User: The target is a DUF2442 domain-containing protein from Alteromonadales, possibly just one domain of it.

Target sequence: MNKLSISEAANKHVTIDFNDYDNPKWSEAEKILEVELSFDRIGNQVAGIDEGIFPSFIKDDIKIDAGWDNWSGCYLLSTSKQGDELLKQLAVRLSK

Starting nanobody, numbered sequentially: EVQLVESGGGLVQAGGSLRLSCVASGITIEDNILAWYRQPPGNERDWVATIFGGFTFYADSVKGRFTVSRDNAKNTLYLQMNSLEPEDTATYYCWDGDNRIWGQGTLVTVSS

In silico complex, binder last:
Amino acid sequence: MNKLSISEAANKHVTIDFNDYDNPKWSEAEKILEVELSFDRIGNQVAGIDEGIFPSFIKDDIKIDAGWDNWSGCYLLSTSKQGDELLKQLAVRLSK
Amino acid sequence: EVQLVESGGGLVQAGGSLRLSCVASGITIEDNILAWYRQPPGNERDWVATIFGGFTFYADSVKGRFTVSRDNAKNTLYLQMNSLEPEDTATYYCWDGDNRIWGQGTLVTVSS
Repeated sequence: MNKLSISEAANKHVTIDFNDYDNPKWSEAEKILEVELSFDRIGNQVAGIDEGIFPSFIKDDIKIDAGWDNWSGCYLLSTSKQGDELLKQLAVRLSK
Repeated sequence: EVQLVESGGGLVQAGGSLRLSCVASGITIEDNILAWYRQPPGNERDWVATIFGGFTFYADSVKGRFTVSRDNAKNTLYLQMNSLEPEDTATYYCWDGDNRIWGQGTLVTVSS
């Protein structure tokens, strides 16, 4: 029920899909990035009918994009090699 | 019982160094989000450094002077503090973000 999918997105970087909009691990991931790791939230939320964009998470040189769509539920998307490694570590932490 | 116990605080002259330790018991810290915070006298608790897997993050005020690390075999988090300044005077706390617990704190006083 609370499964995560980790894969390579079209930009050749790691994505975590939360598979449901109400997956409790989504809010846990937001808290880890924003509160525990002190990432800033940058950008506006944009909501469509079938998809949306949440503010990105930015810390130092690492940017993690966030959003939702009907296929993935909520998702996190890396934009760098450092972000790839961070999301892999985050997926391990969220699976505990 | 889950506990975090800090040690290594004391009085040091400006320019000096100290290494703080935070020993965890009742839990394994290897994959946890771990942090150091500090509370200057009469002020709020401020973030200092975080370690998560291979990632370390530092407050701008300590970057280049402080190093956070851990020894998983000893279940211990460390903070190496170099080039200490009087404004580093504070009670230092370790934080385990996974278990959401604080240590008791260790006082660091930096004299000019």

Reply: All structures and binding changes here are computed, and none has been confirmed by measurement.

User: The first round replaces two CDR2 residues, F52->N and F55->S. F52 rests against target L37, L86, Q89, L90 and R93, and F55 against target I62, Q82, E85 and L86. What happens?

Reply: Computed binding goes down sharply, and no reliable pose emerges. Small polar side chains probably cannot cover this leucine-rich surface as the two rings do.

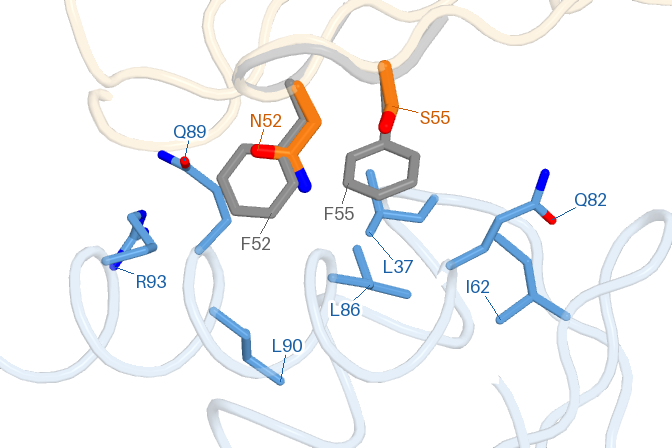
F52->N and F55->S overlaid on the earlier pose near target L37, I62 and L86, with old side chains gray, new ones orange and target residues blue. Throughout, dashed lines are the polar contacts of just the one model drawn; the discussion ignores those that don't recur across predictions.

User: What about F55->Y, at that same I62 and L86 patch of the target, with W95->L in CDR3, where tryptophan grazes target E36?

Reply: The pair is predicted to bind far worse, with no dependable placement. The hydroxyl may be awkward to bury, or W95 may support the nanobody's own structure.

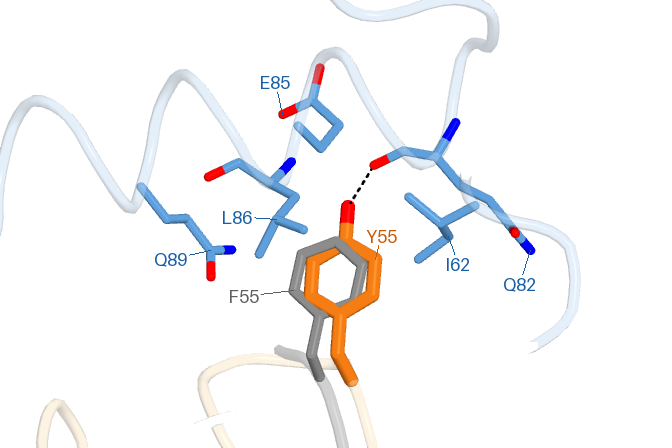
F55->Y beside target I62, Q82, E85 and L86.

User: Next are F52->I, against the target's leucines, and G97->R, where glycine brushes target E36 and R93.

Reply: They come out far behind in the prediction, without a clear pose. Isoleucine offers less surface than a ring, and arginine could crowd or repel target R93.

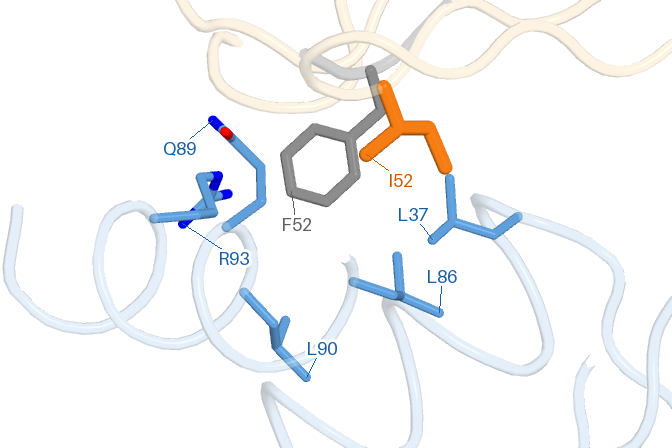
F52->I overlaid on the earlier pose near target L37, L86 and L90.

User: And F52->Y with G53->P? F52 covers those leucines, while G53 hardly reaches target Q89.

Reply: This is predicted to destabilize the complex greatly, leaving its arrangement uncertain. Either a hydroxyl among leucines or a proline distorting the loop could be responsible.

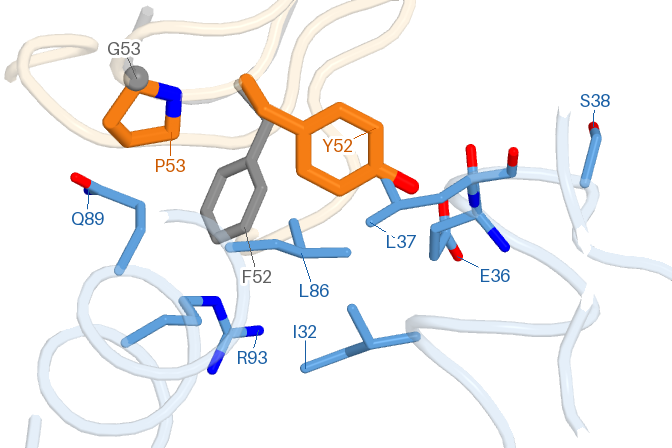
F52->Y and G53->P overlaid on the earlier pose near target L37, L86 and Q89.

User: Consider N32->W in CDR1 and F57->Y in CDR2. N32 hydrogen-bonds to target K96, and F57 lies against target L37, F39 and K59.

Reply: Computed binding drops steeply, and the docking is unresolved. Tryptophan's bulk or tyrosine's hydroxyl may not fit, but their effects cannot be separated.

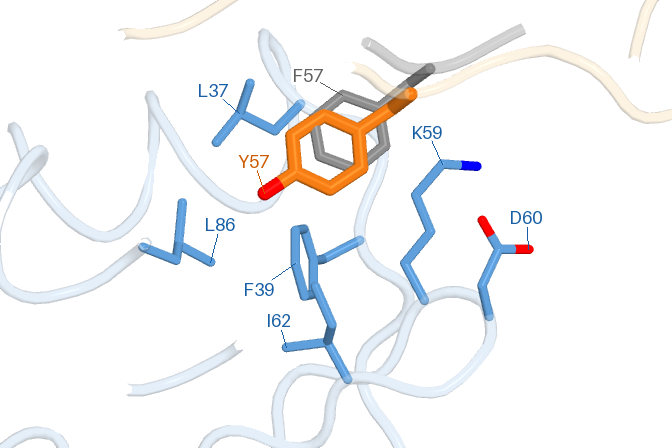
F57->Y beside target L37, F39 and K59.

User: How about G53->F, near target Q89, with D98->Q? D98 leans on target R93 and forms salt bridges with it and K96.

Reply: That variant is predicted to bind worse and has no trustworthy pose. Removing a negative charge beside two basic residues is a plausible cause.

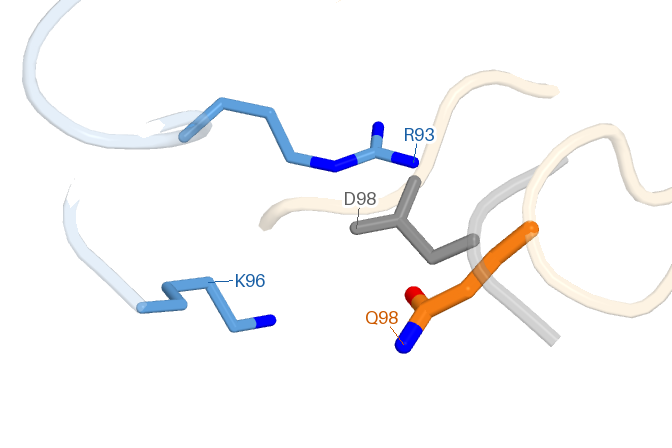
D98->Q beside target R93 and K96.

User: Now N32->Y and I33->E. N32 bonds to target K96, and I33 touches target I32 and E36.

Reply: The prediction puts them far behind, with no settled binding mode. Glutamate would bring a negative charge close to target E36, which probably repels it.

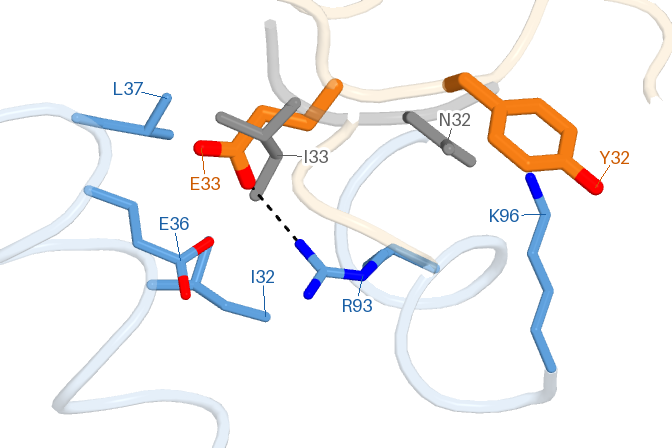
I33->E and N32->Y near target I32, E36 and K96.

User: What of F52->W, on the leucine patch, with G54->P, where glycine has no lasting target contact?

Reply: These are predicted to stabilize the complex, and the variant becomes the template. W52 keeps the phenylalanine's partners and adds a backbone hydrogen bond to target Q89, which P54 just grazes. Binder I33 trades target I32 for L37 and R93, binder W47 reaches target K59, and binder N32 loses its bond to target K96. The larger ring may fill the patch better, while proline may steady the loop.

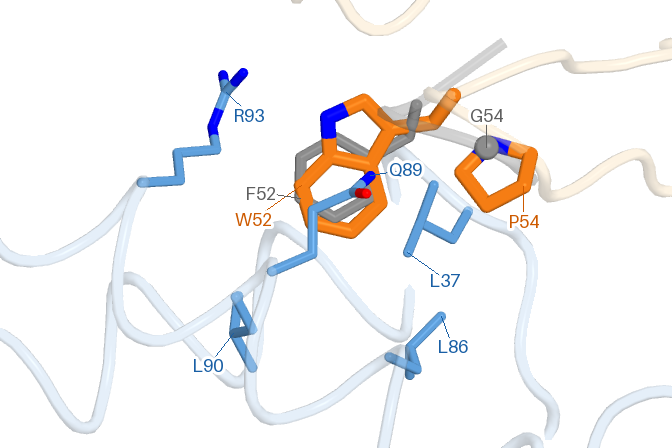
F52->W and G54->P near target L37, L86, Q89, L90 and R93.

User: On that template, what do I33->L and G97->S do? I33 now contacts target E36, L37 and R93, while G97 only skims E36 and R93.

Reply: Computed binding goes up, and both are carried forward. L33 keeps target E36 and L37, while S97 hydrogen-bonds to target E36 and R93, including a backbone bond to the latter. Binder T50 gains a bond to the target E36 backbone, W52 reaches target I32, and D98 pairs with target K96. Serine's small polar side chain seems suited to its charged neighbors, though leucine may share the credit.

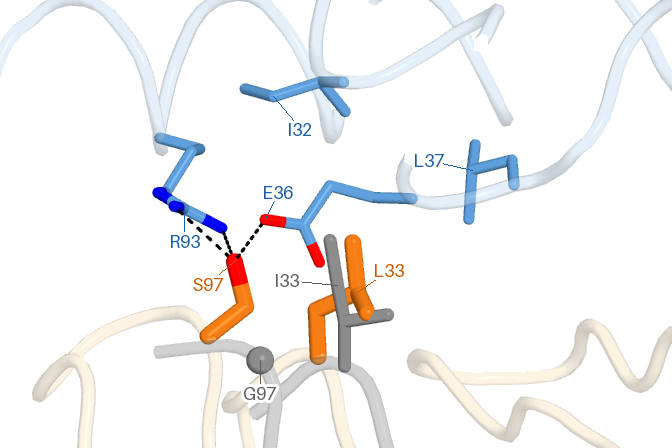
I33->L and G97->S near target I32, E36, L37 and R93.

User: Then N32->G and G53->S? N32 no longer has a steady partner, and G53 lightly touches target Q89.

Reply: Computed binding is essentially unchanged, so the template stays. G32 makes no lasting contact, and S53 gains a backbone hydrogen bond to target Q89. Losses may offset this: binder W52 gives up its own Q89 bond and target I32, and binder S97 its backbone bond to target R93.

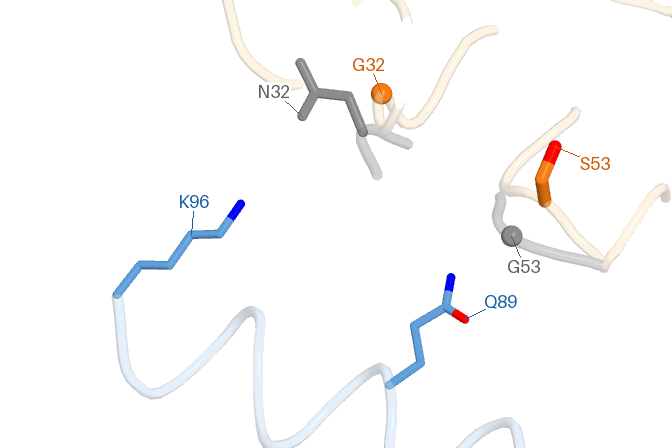
G53->S and N32->G with target Q89 and K96.

User: Take T50->L and W52->H. T50 bonds to the target E36 backbone, and W52 spans the leucines and bonds to target Q89.

Reply: A large destabilization is predicted, with no credible pose. Leucine lacks threonine's hydroxyl, and histidine is probably too small and polar for the patch.

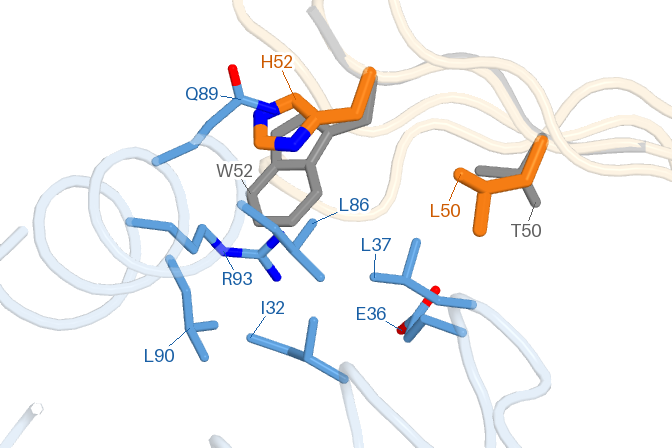
W52->H and T50->L overlaid on the earlier pose near target E36, L37 and L86.

User: What about W52->I, at that patch, with D98->H, where aspartate pairs with target R93 and K96?

Reply: It comes out behind in the prediction. I52 touches only target Q89, and H98 meets target R93 and K96 without salt bridges. Binder W47 and T50 pick up packing around target E36, while binder L33 loses target L37 and F57 loses target I62. Lost hydrophobic coverage and lost charge pairing probably both matter.

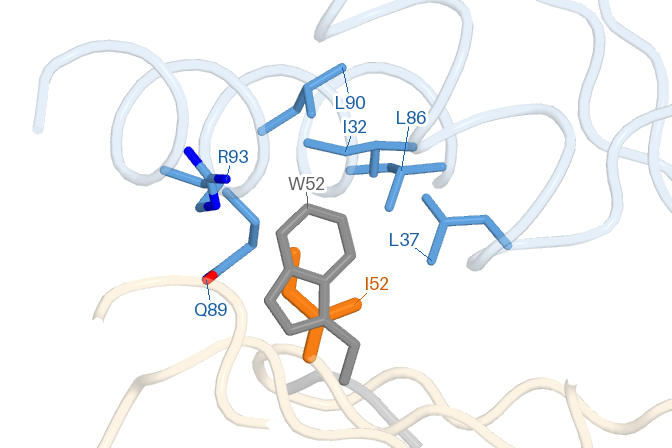
W52->I near target L37, L86, Q89 and L90.

User: And L33->R with R100->K? L33 sits against target E36 and L37, while R100 has no steady contact.

Reply: The design is predicted to bind much worse, and its placement is unclear. Although target E36 is acidic, arginine probably suits nearby L37 and R93 poorly.

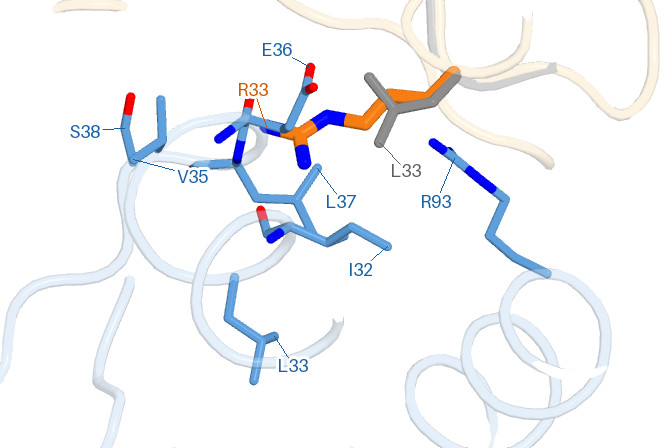
L33->R overlaid on the earlier pose near target E36, L37 and R93.

User: Suppose L33->W, at the same spot, comes with F57->L. F57 contacts target L37, F39, K59 and I62.

Reply: Computed binding falls a long way, with no convincing pose. Both replacements stay hydrophobic, which suggests shape matters: tryptophan may be too bulky and leucine too small.

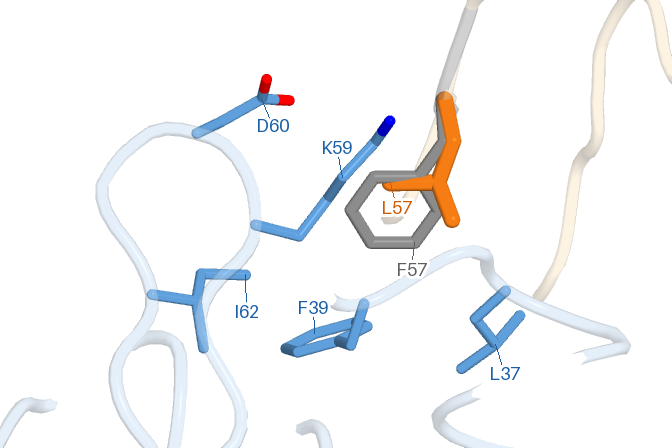
F57->L overlaid on the earlier pose near target L37, F39, K59 and I62.

User: How do G53->Y and D98->E fare? G53 grazes target Q89, and D98 forms salt bridges with target R93 and K96.

Reply: They come out ahead in the prediction and form the new template. Y53 makes a backbone hydrogen bond to target Q89, and E98 keeps the packing and salt bridge with target R93 but loses K96. The contacts do not clearly explain the gain, since S53 made a similar bond without net benefit. Retaining the negative charge may be what separates glutamate from glutamine and histidine.

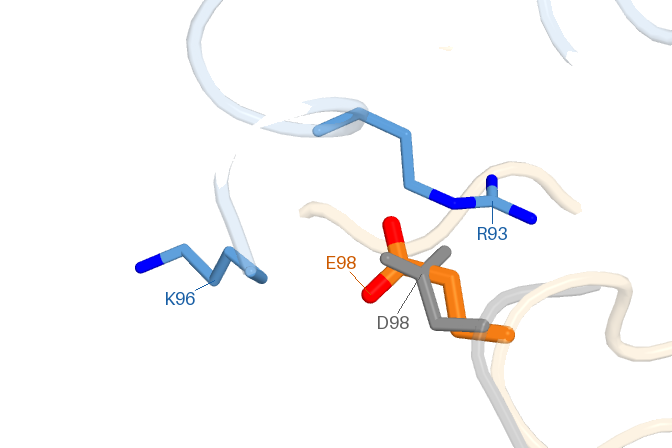
D98->E beside target R93 and K96.

User: Next come W52->H and F57->L. W52 covers target L37, L86 and L90, and F57 covers target L37, F39, K59 and I62.

Reply: They are predicted to destabilize the complex severely, and no pose is well supported. Shrinking both aromatics probably leaves target L37 and its neighbors poorly covered.

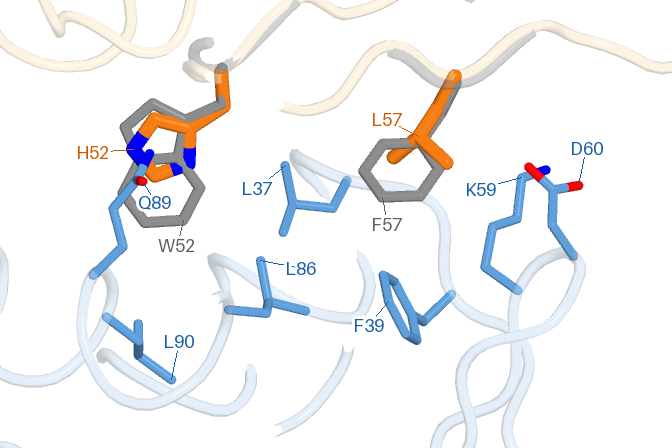
W52->H and F57->L overlaid on the earlier pose near target L37, F39 and L86.

User: What about F55->W and S97->Y? F55 touches target I62, E85 and L86, and S97 hydrogen-bonds to target E36 and R93.

Reply: Computed binding goes down. W55 keeps those partners, adds target Q82 and hydrogen-bonds to target Q89, but binder W52 loses its Q89 bond. Y97 merely rests on target E36, so losing serine's bonds may outweigh the added contacts.

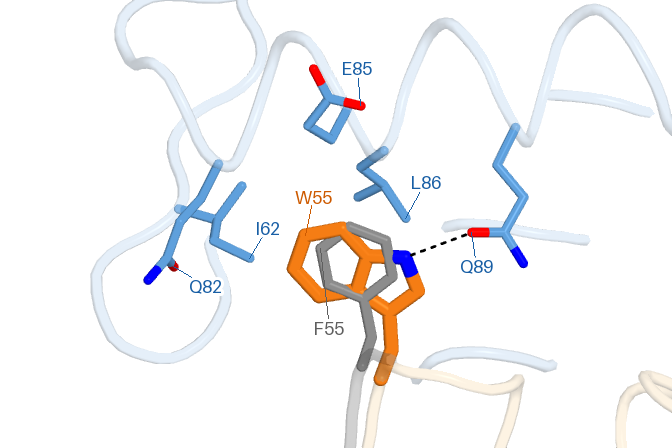
F55->W near target I62, E85, L86 and Q89.

User: And L33->G with S97->A? L33 lies on target E36 and L37, and S97 bonds to target E36 and R93.

Reply: The variant is predicted to bind far worse, without a reliable pose. Removing both the leucine side chain and the serine hydroxyl probably leaves little to hold target E36.

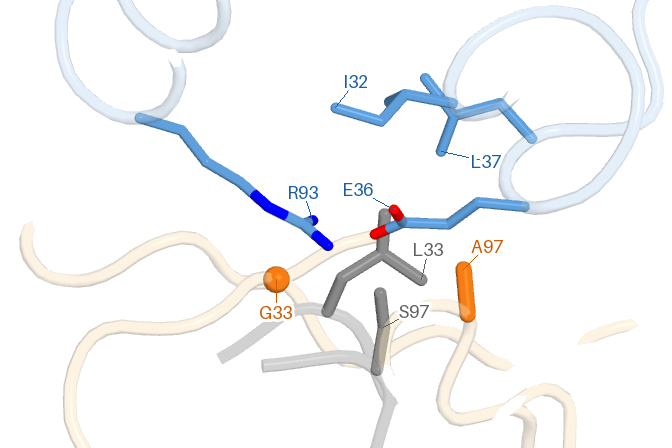
S97->A and L33->G near target E36, L37 and R93.

User: Which design is best overall?

Reply: The template carrying I33->L, F52->W, G53->Y, G54->P, G97->S and D98->E. It is predicted to bind far better than the starting nanobody, with moderate confidence in its interface.

Its sequence: EVQLVESGGGLVQAGGSLRLSCVASGITIEDNLLAWYRQPPGNERDWVATIWYPFTFYADSVKGRFTVSRDNAKNTLYLQMNSLEPEDTATYYCWDSENRIWGQGTLVTVSS

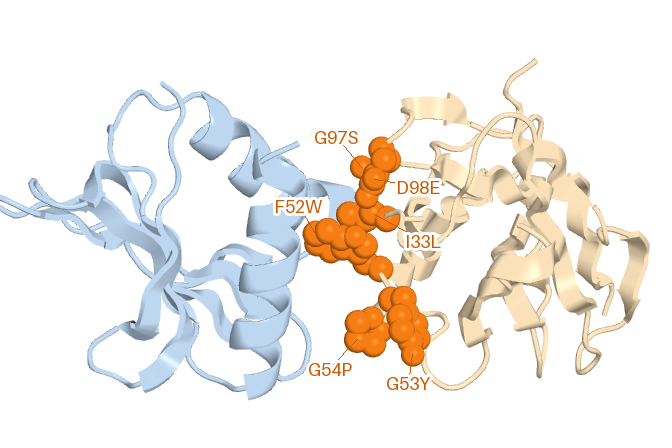
The final complex, with the target pale blue, the binder pale orange and side chains that differ from the start as orange spheres.

User: What does this target want from a binder?

Reply: The predictions favor an aromatic CDR2 over the target's hydrophobic surface: W52 on target L37, L86 and L90, F55 on target I62 and L86, and F57 on target L37, F39 and I62. A medium-sized aliphatic residue, preferably leucine, suits binder position 33.

Around that core they favor polar partners: T50 for the target E36 backbone, a small hydroxyl-bearing residue at 97 for target E36 and R93, and an acid at 98 for target R93. The backbone bonds between CDR2 and target Q89, and the salt bridge between binder K63 and target D60, also appear worth keeping.

They disfavor smaller or more polar replacements for the three aromatics, charge or extremes of size at 33, bulk at 97, and loss of the acid at 98. Because every round changes two residues, these individual preferences remain inferences.